# Side-chain swaps in a nanobody against a Pseudomonas DUF1652 domain-containing protein

Target, a DUF1652 domain-containing protein from Pseudomonas: MKCMSLPRACELINIYFQPLAFEAALDAPQSLHACVFDPASGERLLTVLGIHCNTSPTLHDVKRIIRTIESDLQIVMPSVRSGALPATL

Starting nanobody (VHH), numbered sequentially along the chain: QVQLQESGGGLVQAGGSLRLSCAASGSVSDIIRMGWYRQAPGKLRELVAAILLAGGKLYADSVKGRFTISRDNAKNTVYLQMNSLKAEDTAVYYCNALDFSGDTMDSYWGQGTQVTVSS

The predicted pose of the binder on its target:
Amino acid sequence: MKCMSLPRACELINIYFQPLAFEAALDAPQSLHACVFDPASGERLLTVLGIHCNTSPTLHDVKRIIRTIESDLQIVMPSVRSGALPATL
Amino acid sequence: QVQLQESGGGLVQAGGSLRLSCAASGSVSDIIRMGWYRQAPGKLRELVAAILLAGGKLYADSVKGRFTISRDNAKNTVYLQMNSLKAEDTAVYYCNALDFSGDTMDSYWGQGTQVTVSS
């Protein structure tokens, strides 16, 4: 399974959730802090702490992170407002 | 390469309904998101609806409650049921798919299908 850099993985997850915005950073070794927000309103929709992530994630790791975020997003917001793609990323 | 084939567009009177279909074919790896975007003349392309990896759905506020997205995973086909159509829904509708392979996520687009809503 091909590995990728953590910045690349975050870039792909950002693409996946458009037009919603995704931001993430390591808050500890192998632990991600992630945030999803509506770029049109600036409203923070979800914050997820402690997502396990190594520094060379695979495709399977990226899909696991996506499923984690999406599952939590469905619980907090069963229906998400969205519109045109954001002007800035 | 993934090819997307849209169908179901056309001319319809306000208050009417249309159902769009989009089938994916070709060298499909792992389509993890499918959806519909639209573009009216002089406007930016905007998301209409998407169906996500875990089965969640996104809708633009302007279509929520009137449009329904669904997917037949066995056929890699997505549908958009459009009810209570309004003049402002007039646009070219594009099918979109995200295919995830290795460390790349490729975005594929259909050729578009015209939806025209007359009053």

All structures and outcomes here were computed, and none reflects a measured affinity.

## Candidate 1: L52R/G102L

The starting nanobody served as the first template, the design to beat. Its CDR2 residue Leu52 lay against target Tyr16 and Glu70, while Gly102 in CDR3 grazed target Lys2, Met4 and Leu59. With both swapped, predicted binding was reduced. Arg52 kept the Glu70 contact and hydrogen-bonded to target Gln74 but left Tyr16, and Leu102 remained peripheral. A long, charged side chain may suit position 52 poorly, though either swap could have been responsible.

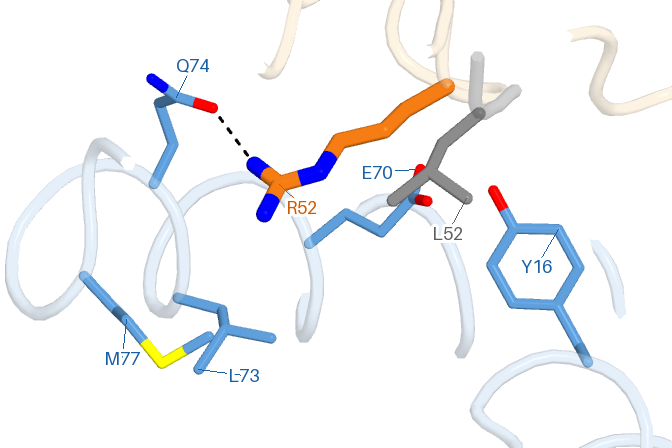
L52R beside target Tyr16, Glu70 and Gln74, with the old side chain gray, the new one orange and target residues blue. Each close-up shows one of several predicted models, with close polar atoms joined by dashes; the text counts only contacts that most of the models share.

## Candidate 2: L52H

Here the only swap was at binder Leu52, the neighbor of target Tyr16 and Glu70. The result was a far poorer predicted binder, for which no reliable pose emerged. A rigid, polar ring probably fitted badly where an aliphatic side chain had been.

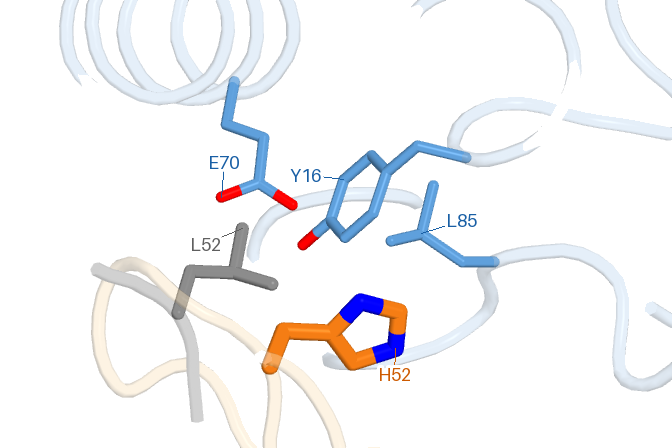
L52H with target Tyr16, Glu70 and Leu85.

## Candidate 3: L53V/D103Q

Binder Leu53 contacted target Tyr16, Lys63, Ile66 and Arg67. Asp103 in CDR3 formed a salt bridge with target Lys2, touched Met4 and made a backbone hydrogen bond to Arg8. The pair of swaps was predicted to diminish binding sharply. In a shifted pose, the shorter Val53 no longer reached Lys63 or Ile66, and Gln103 traded the aspartate's contacts for a hydrogen bond to the backbone of target Cys3. Lost packing, lost charge pairing or both could account for the drop.

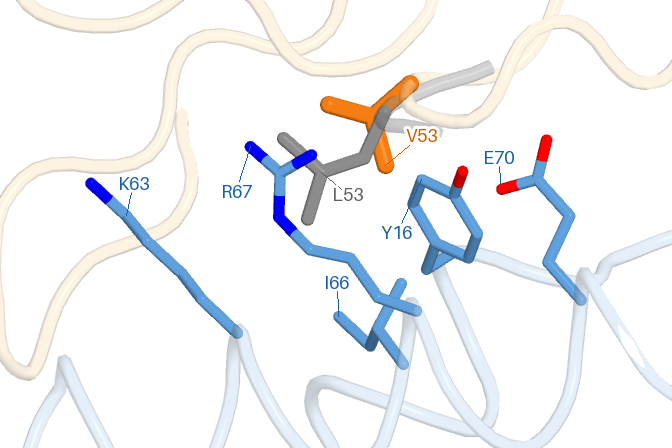
L53V among target Tyr16, Lys63, Ile66, Arg67 and Glu70.

## Candidate 4: L52I/Y59R

Binder Leu52, resting on target Tyr16 and Glu70, was swapped together with CDR2 Tyr59, which only brushed target Val80. Predicted binding was essentially unchanged, and the template stayed. The pose moved, Ile52 touched Glu70 alone, and Arg59 found no stable partner. Aliphatic character at position 52 may therefore have mattered more than the Tyr16 contact itself.

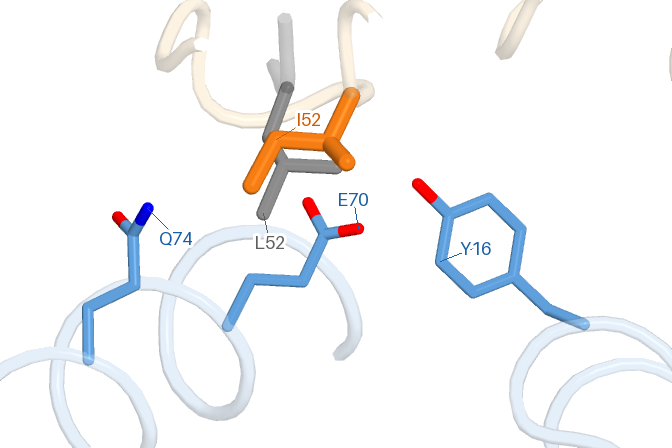
L52I near target Tyr16, Glu70 and Gln74.

## Candidate 5: R33E/A54N

Arg33 in CDR1 lay on target Tyr16 and hydrogen-bonded to the backbone of Tyr16 and Gln18. Ala54 in CDR2 met target Glu70 through packing and a backbone hydrogen bond. The predicted effect was strongly negative, and the complex could not be modelled with confidence. Glutamate cannot donate the hydrogen bonds that arginine gave to the target backbone, a plausible cause, although Asn54 may have contributed.

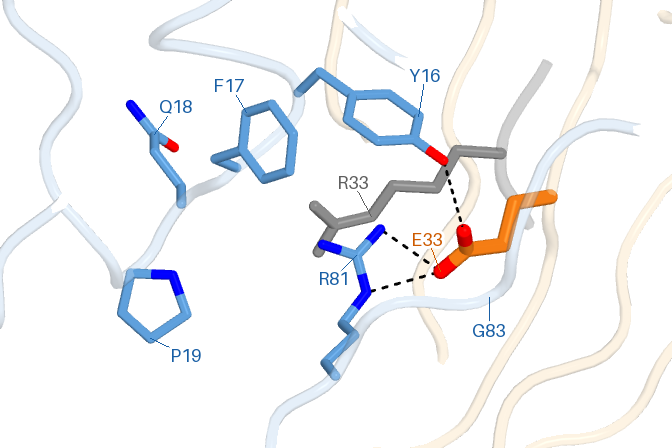
R33E with target Tyr16, Phe17, Gln18 and Pro19.

## Candidate 6: L58W

Leu58 in the binder's CDR2 rested against target Val80. Tryptophan there made a much poorer predicted binder. Trp58 added packing on target Arg81 and a hydrogen bond to the Val80 backbone, but elsewhere binder Arg33, Leu47 and Leu52 lost contact with target Gln18, Pro19 and Tyr16, respectively. The bulky ring may have gained its local contacts at the expense of the wider fit.

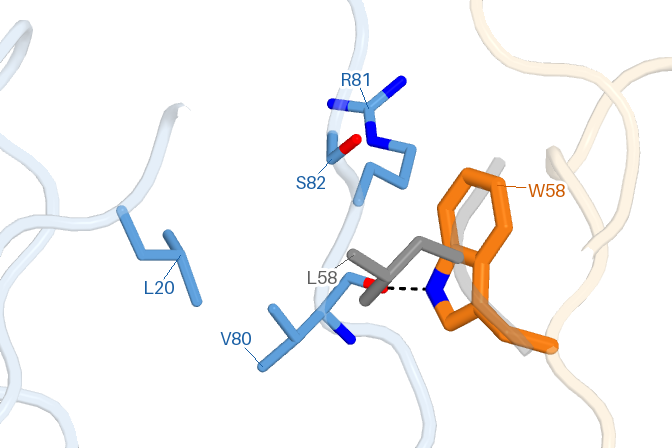
L58W beside target Leu20, Val80 and Arg81.

## Candidate 7: D30Q/A54H

Asp30 in CDR1 formed a salt bridge with target Lys63, and binder Ala54 sat against target Glu70. Predicted binding was greatly reduced. Gln30 retained a hydrogen bond to Lys63, and His54 gained one to target Arg67, but the pose shifted and binder Leu53 came away from target Lys63, Ile66 and Arg67. As with L53V/D103Q, a large drop accompanied weakened packing at position 53, though neither swap was isolated.

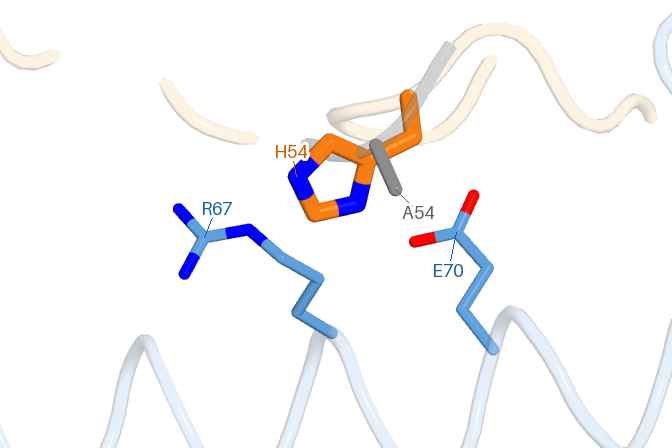
A54H next to target Arg67 and Glu70.

## Candidate 8: Y59F/F100M

Binder Tyr59 skimmed target Val80, whereas Phe100 in CDR3 nestled among target Leu12, Leu59, Val62 and Lys63. The predicted effect was neutral, so neither swap was kept. Phe59 stayed marginal, and Met100 reproduced the phenylalanine's contacts. This largely hydrophobic patch apparently accepted a sizable nonpolar side chain with or without a ring.

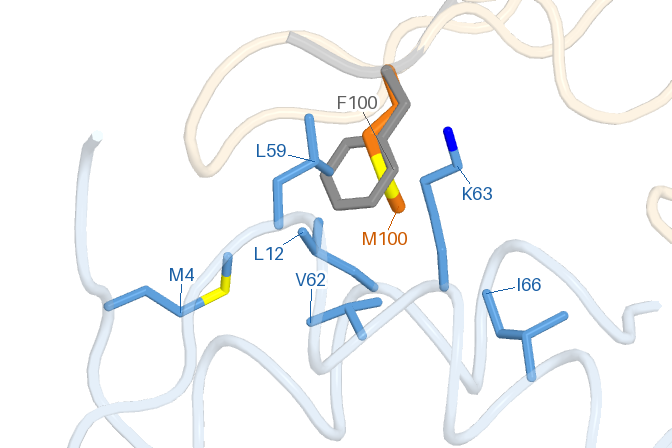
F100M among target Leu12, Leu59, Val62 and Lys63.

## Candidate 9: I32V/A54L

Ile32 in CDR1 leaned on target Tyr16, and binder Ala54 contacted only target Glu70. This candidate was a better predicted binder and became the template. Val32 kept the Tyr16 contact. In an adjusted pose, Leu54 spread across target Arg67, Glu70 and Ser71 and made backbone hydrogen bonds to Glu70 and Gln74, while binder Leu53 lost Ile66.

Leucine can cover the nonpolar stems of charged helix residues, and may have suited this surface better than the polar Asn or His. Each of those swaps had a partner, however, so the gain could not be assigned to Leu54 alone.

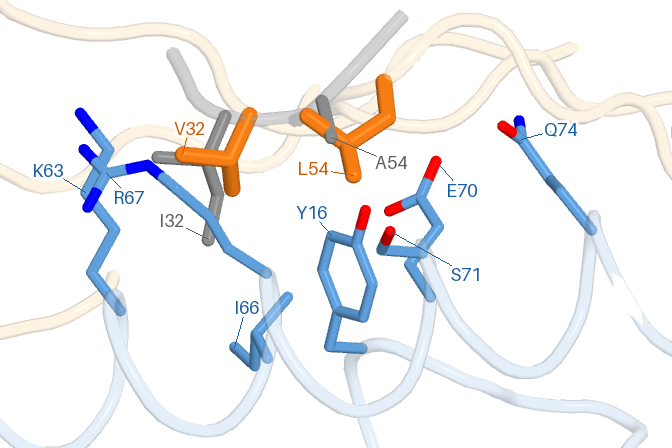
A54L and I32V with target Tyr16, Arg67, Glu70, Ser71 and Gln74.

## Candidate 10: G56D

In the new template, CDR2 Gly56 made a backbone hydrogen bond to target Glu70. Aspartate was predicted to diminish binding. Asp56 hydrogen-bonded to target Gln74 and touched Val80, but it brought a negative charge close to Glu70 and lost the backbone bond. Repulsion probably outweighed the added contacts.

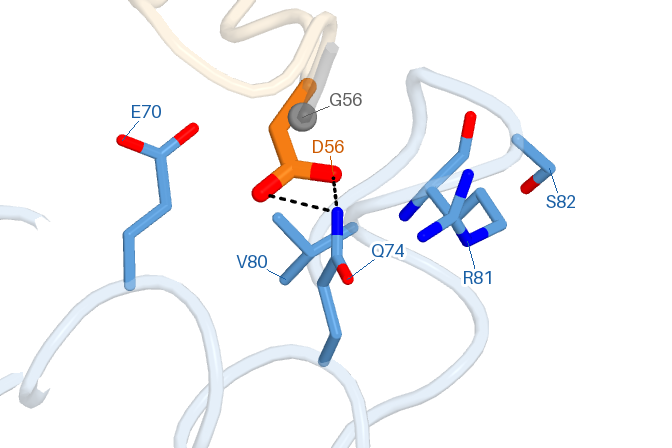
G56D near target Glu70, Gln74 and Val80.

## Candidate 11: L52I/D103A

Binder Leu52 still touched target Tyr16 and Glu70, while Asp103 now simply lay against target Lys2. Swapping both gave a poorer predicted binder. The pose shifted, Ile52 again left Tyr16, and Ala103 let go of Lys2, merely grazing target Arg8 and Leu12. Since L52I had been tolerated earlier, removing the aspartate was the likelier cause, although the template and partner swap differed.

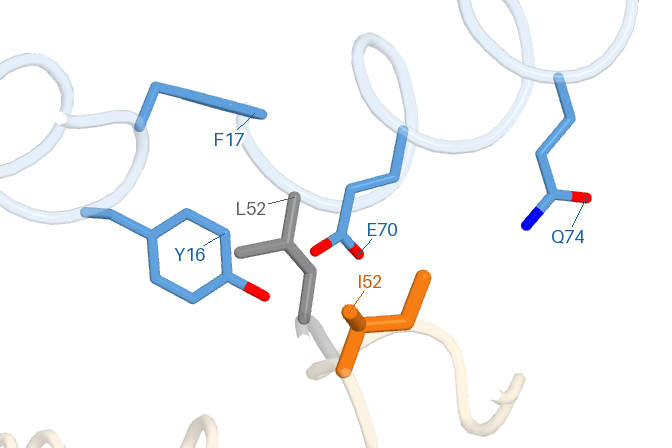
L52I with target Tyr16, Phe17, Glu70 and Gln74.

## Candidate 12: G56T

Binder Gly56, with its backbone hydrogen bond to target Glu70, was swapped for threonine. Predicted binding was improved, and the swap joined I32V/A54L in the template. Thr56 preserved the backbone bond, packed against Glu70 and added side-chain hydrogen bonds to Glu70 and target Gln74. Binder Leu58 also reached target Pro19. Unlike aspartate, a neutral hydroxyl can donate a hydrogen bond to a carboxylate, which likely explained the opposite outcomes at this position.

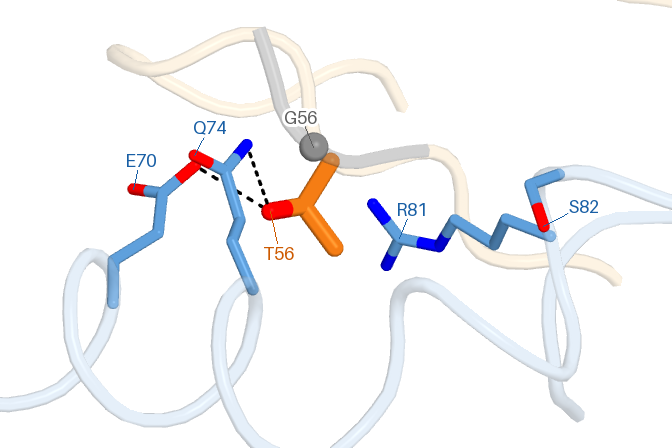
G56T beside target Glu70 and Gln74.

## Candidate 13: M34S

Met34 in CDR1 had no persistent contact with the target. Serine left predicted binding about the same and was not adopted. Ser34 also stayed clear of the target, consistent with a position outside the interface.

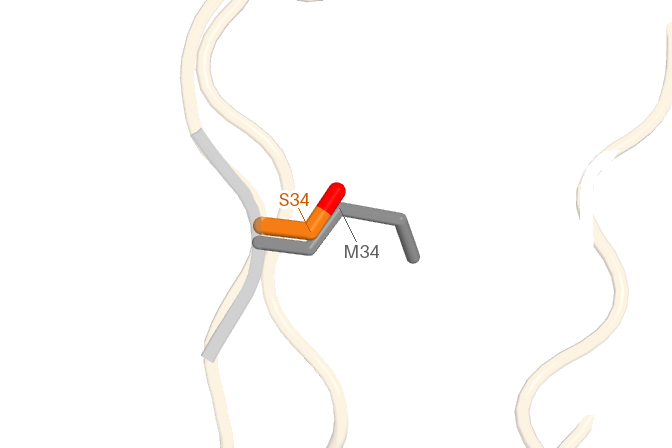
M34S, with no target residue close enough to be drawn.

## Candidate 14: G102D

Binder Gly102 made only a glancing contact with target Leu59. The predicted effect of aspartate was negligible, and the template was retained. Asp102 was just as peripheral, so its charge probably mattered little, and small contact gains and losses elsewhere brought no net benefit.

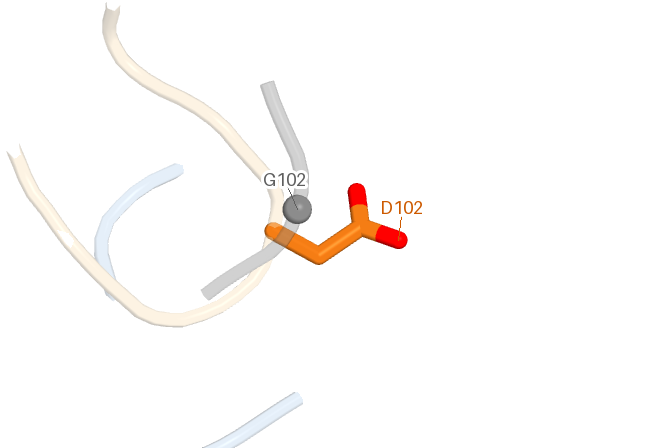
G102D, with no target residue within drawing range.

## Candidate 15: K57T

Lys57 in CDR2 brushed target Arg81. With threonine, predicted binding was unchanged, and the swap was dropped. The pose moved, but Thr57 only skirted target Val80, Arg81 and Ser82, suggesting that neither side chain contributed much.

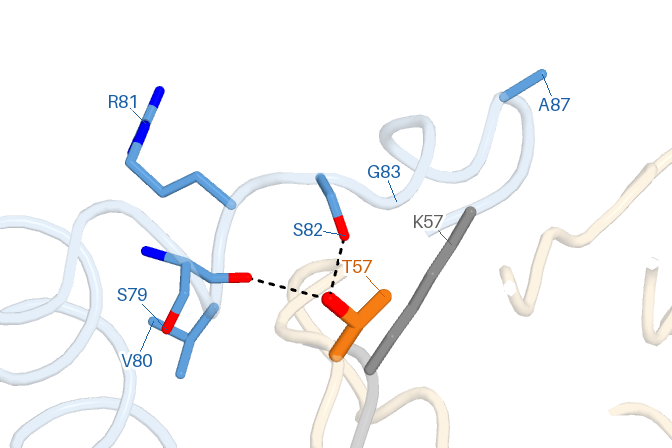
K57T near target Val80, Arg81 and Ser82.

## Candidate 16: S101L

Ser101 in CDR3 lacked a lasting target partner. The leucine version was a comparable predicted binder and did not replace the template. Leu101 scarcely reached target Leu59, probably burying too little surface to help.

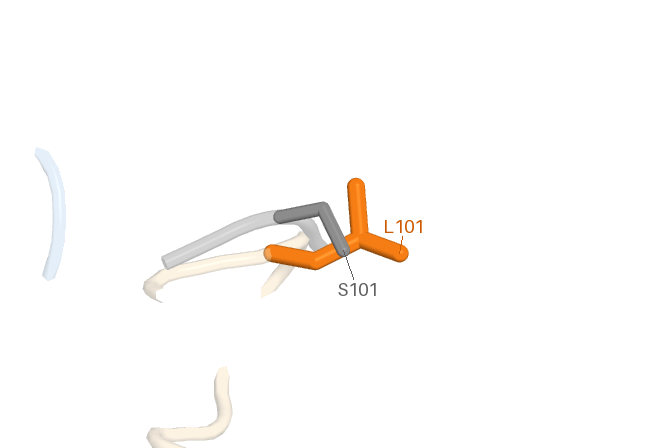
S101L, with no target residue near enough to show.

## Candidate 17: D30N/K57T

Binder Asp30 held its salt bridge to target Lys63, and Lys57 lightly touched target Arg81. The predicted effect was neutral, leaving the template in place. Asn30 made no stable contact, while Thr57 hydrogen-bonded to the backbone of target Val80. Either the salt bridge was dispensable or the new bonding offset its loss.

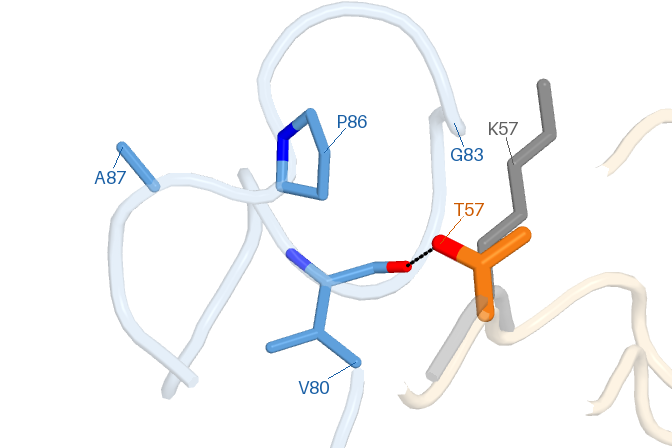
K57T with target Val80, Gly83, Pro86 and Ala87.

## The final design

The best design was candidate 12, carrying I32V/A54L/G56T: QVQLQESGGGLVQAGGSLRLSCAASGSVSDIVRMGWYRQAPGKLRELVAAILLLGTKLYADSVKGRFTISRDNAKNTVYLQMNSLKAEDTAVYYCNALDFSGDTMDSYWGQGTQVTVSS

It was a far better predicted binder than the starting nanobody, and its interface was modelled with confidence.

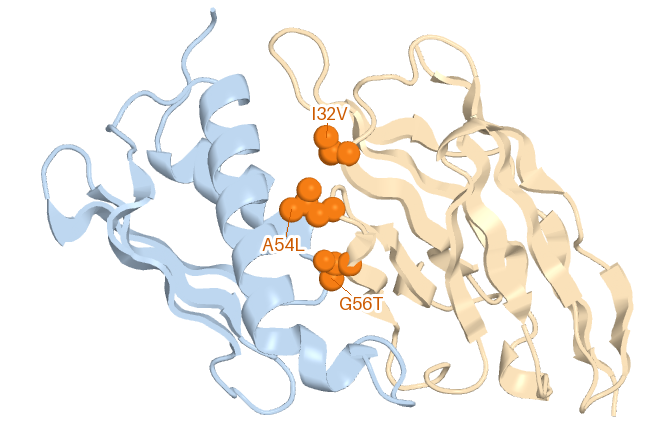
The final complex, with the target pale blue, the binder pale orange and side chains that differ from the start as orange spheres.

## What the predictions favored at this target

The modelled interface centered on target Tyr16 and the helix face bearing Arg67, Glu70 and Gln74. Around Tyr16, the predictions favored aliphatic binder residues at 32, 52 and 53, with Arg33 donating hydrogen bonds to the target backbone. Along the helix, they favored a neutral hydrogen-bond donor, Thr56, facing Glu70 and Gln74, and Leu54 as introduced alongside Val32.

At the flanks, binder Leu47 and Leu58 covered target Pro19, Met105 met target Leu12 and Ile15, and position 100 accepted Phe or Met against target Leu59 and Val62. Binder Asp103, beside target Lys2, appeared worth keeping, whereas the Asp30 salt bridge seemed less necessary. Swaps at binder positions 34, 57, 59 and 101, and aspartate at 102, offered no predicted gain.

The clearest things to avoid were histidine at 52, tryptophan at 58 and a negative charge at 56. Glutamate at 33, arginine at 52, valine at 53 and polar residues at 54 were also disfavored, but only on the evidence of paired swaps. New contacts tended to pay off in the predictions only when the existing fit around target Tyr16 and Glu70 largely survived.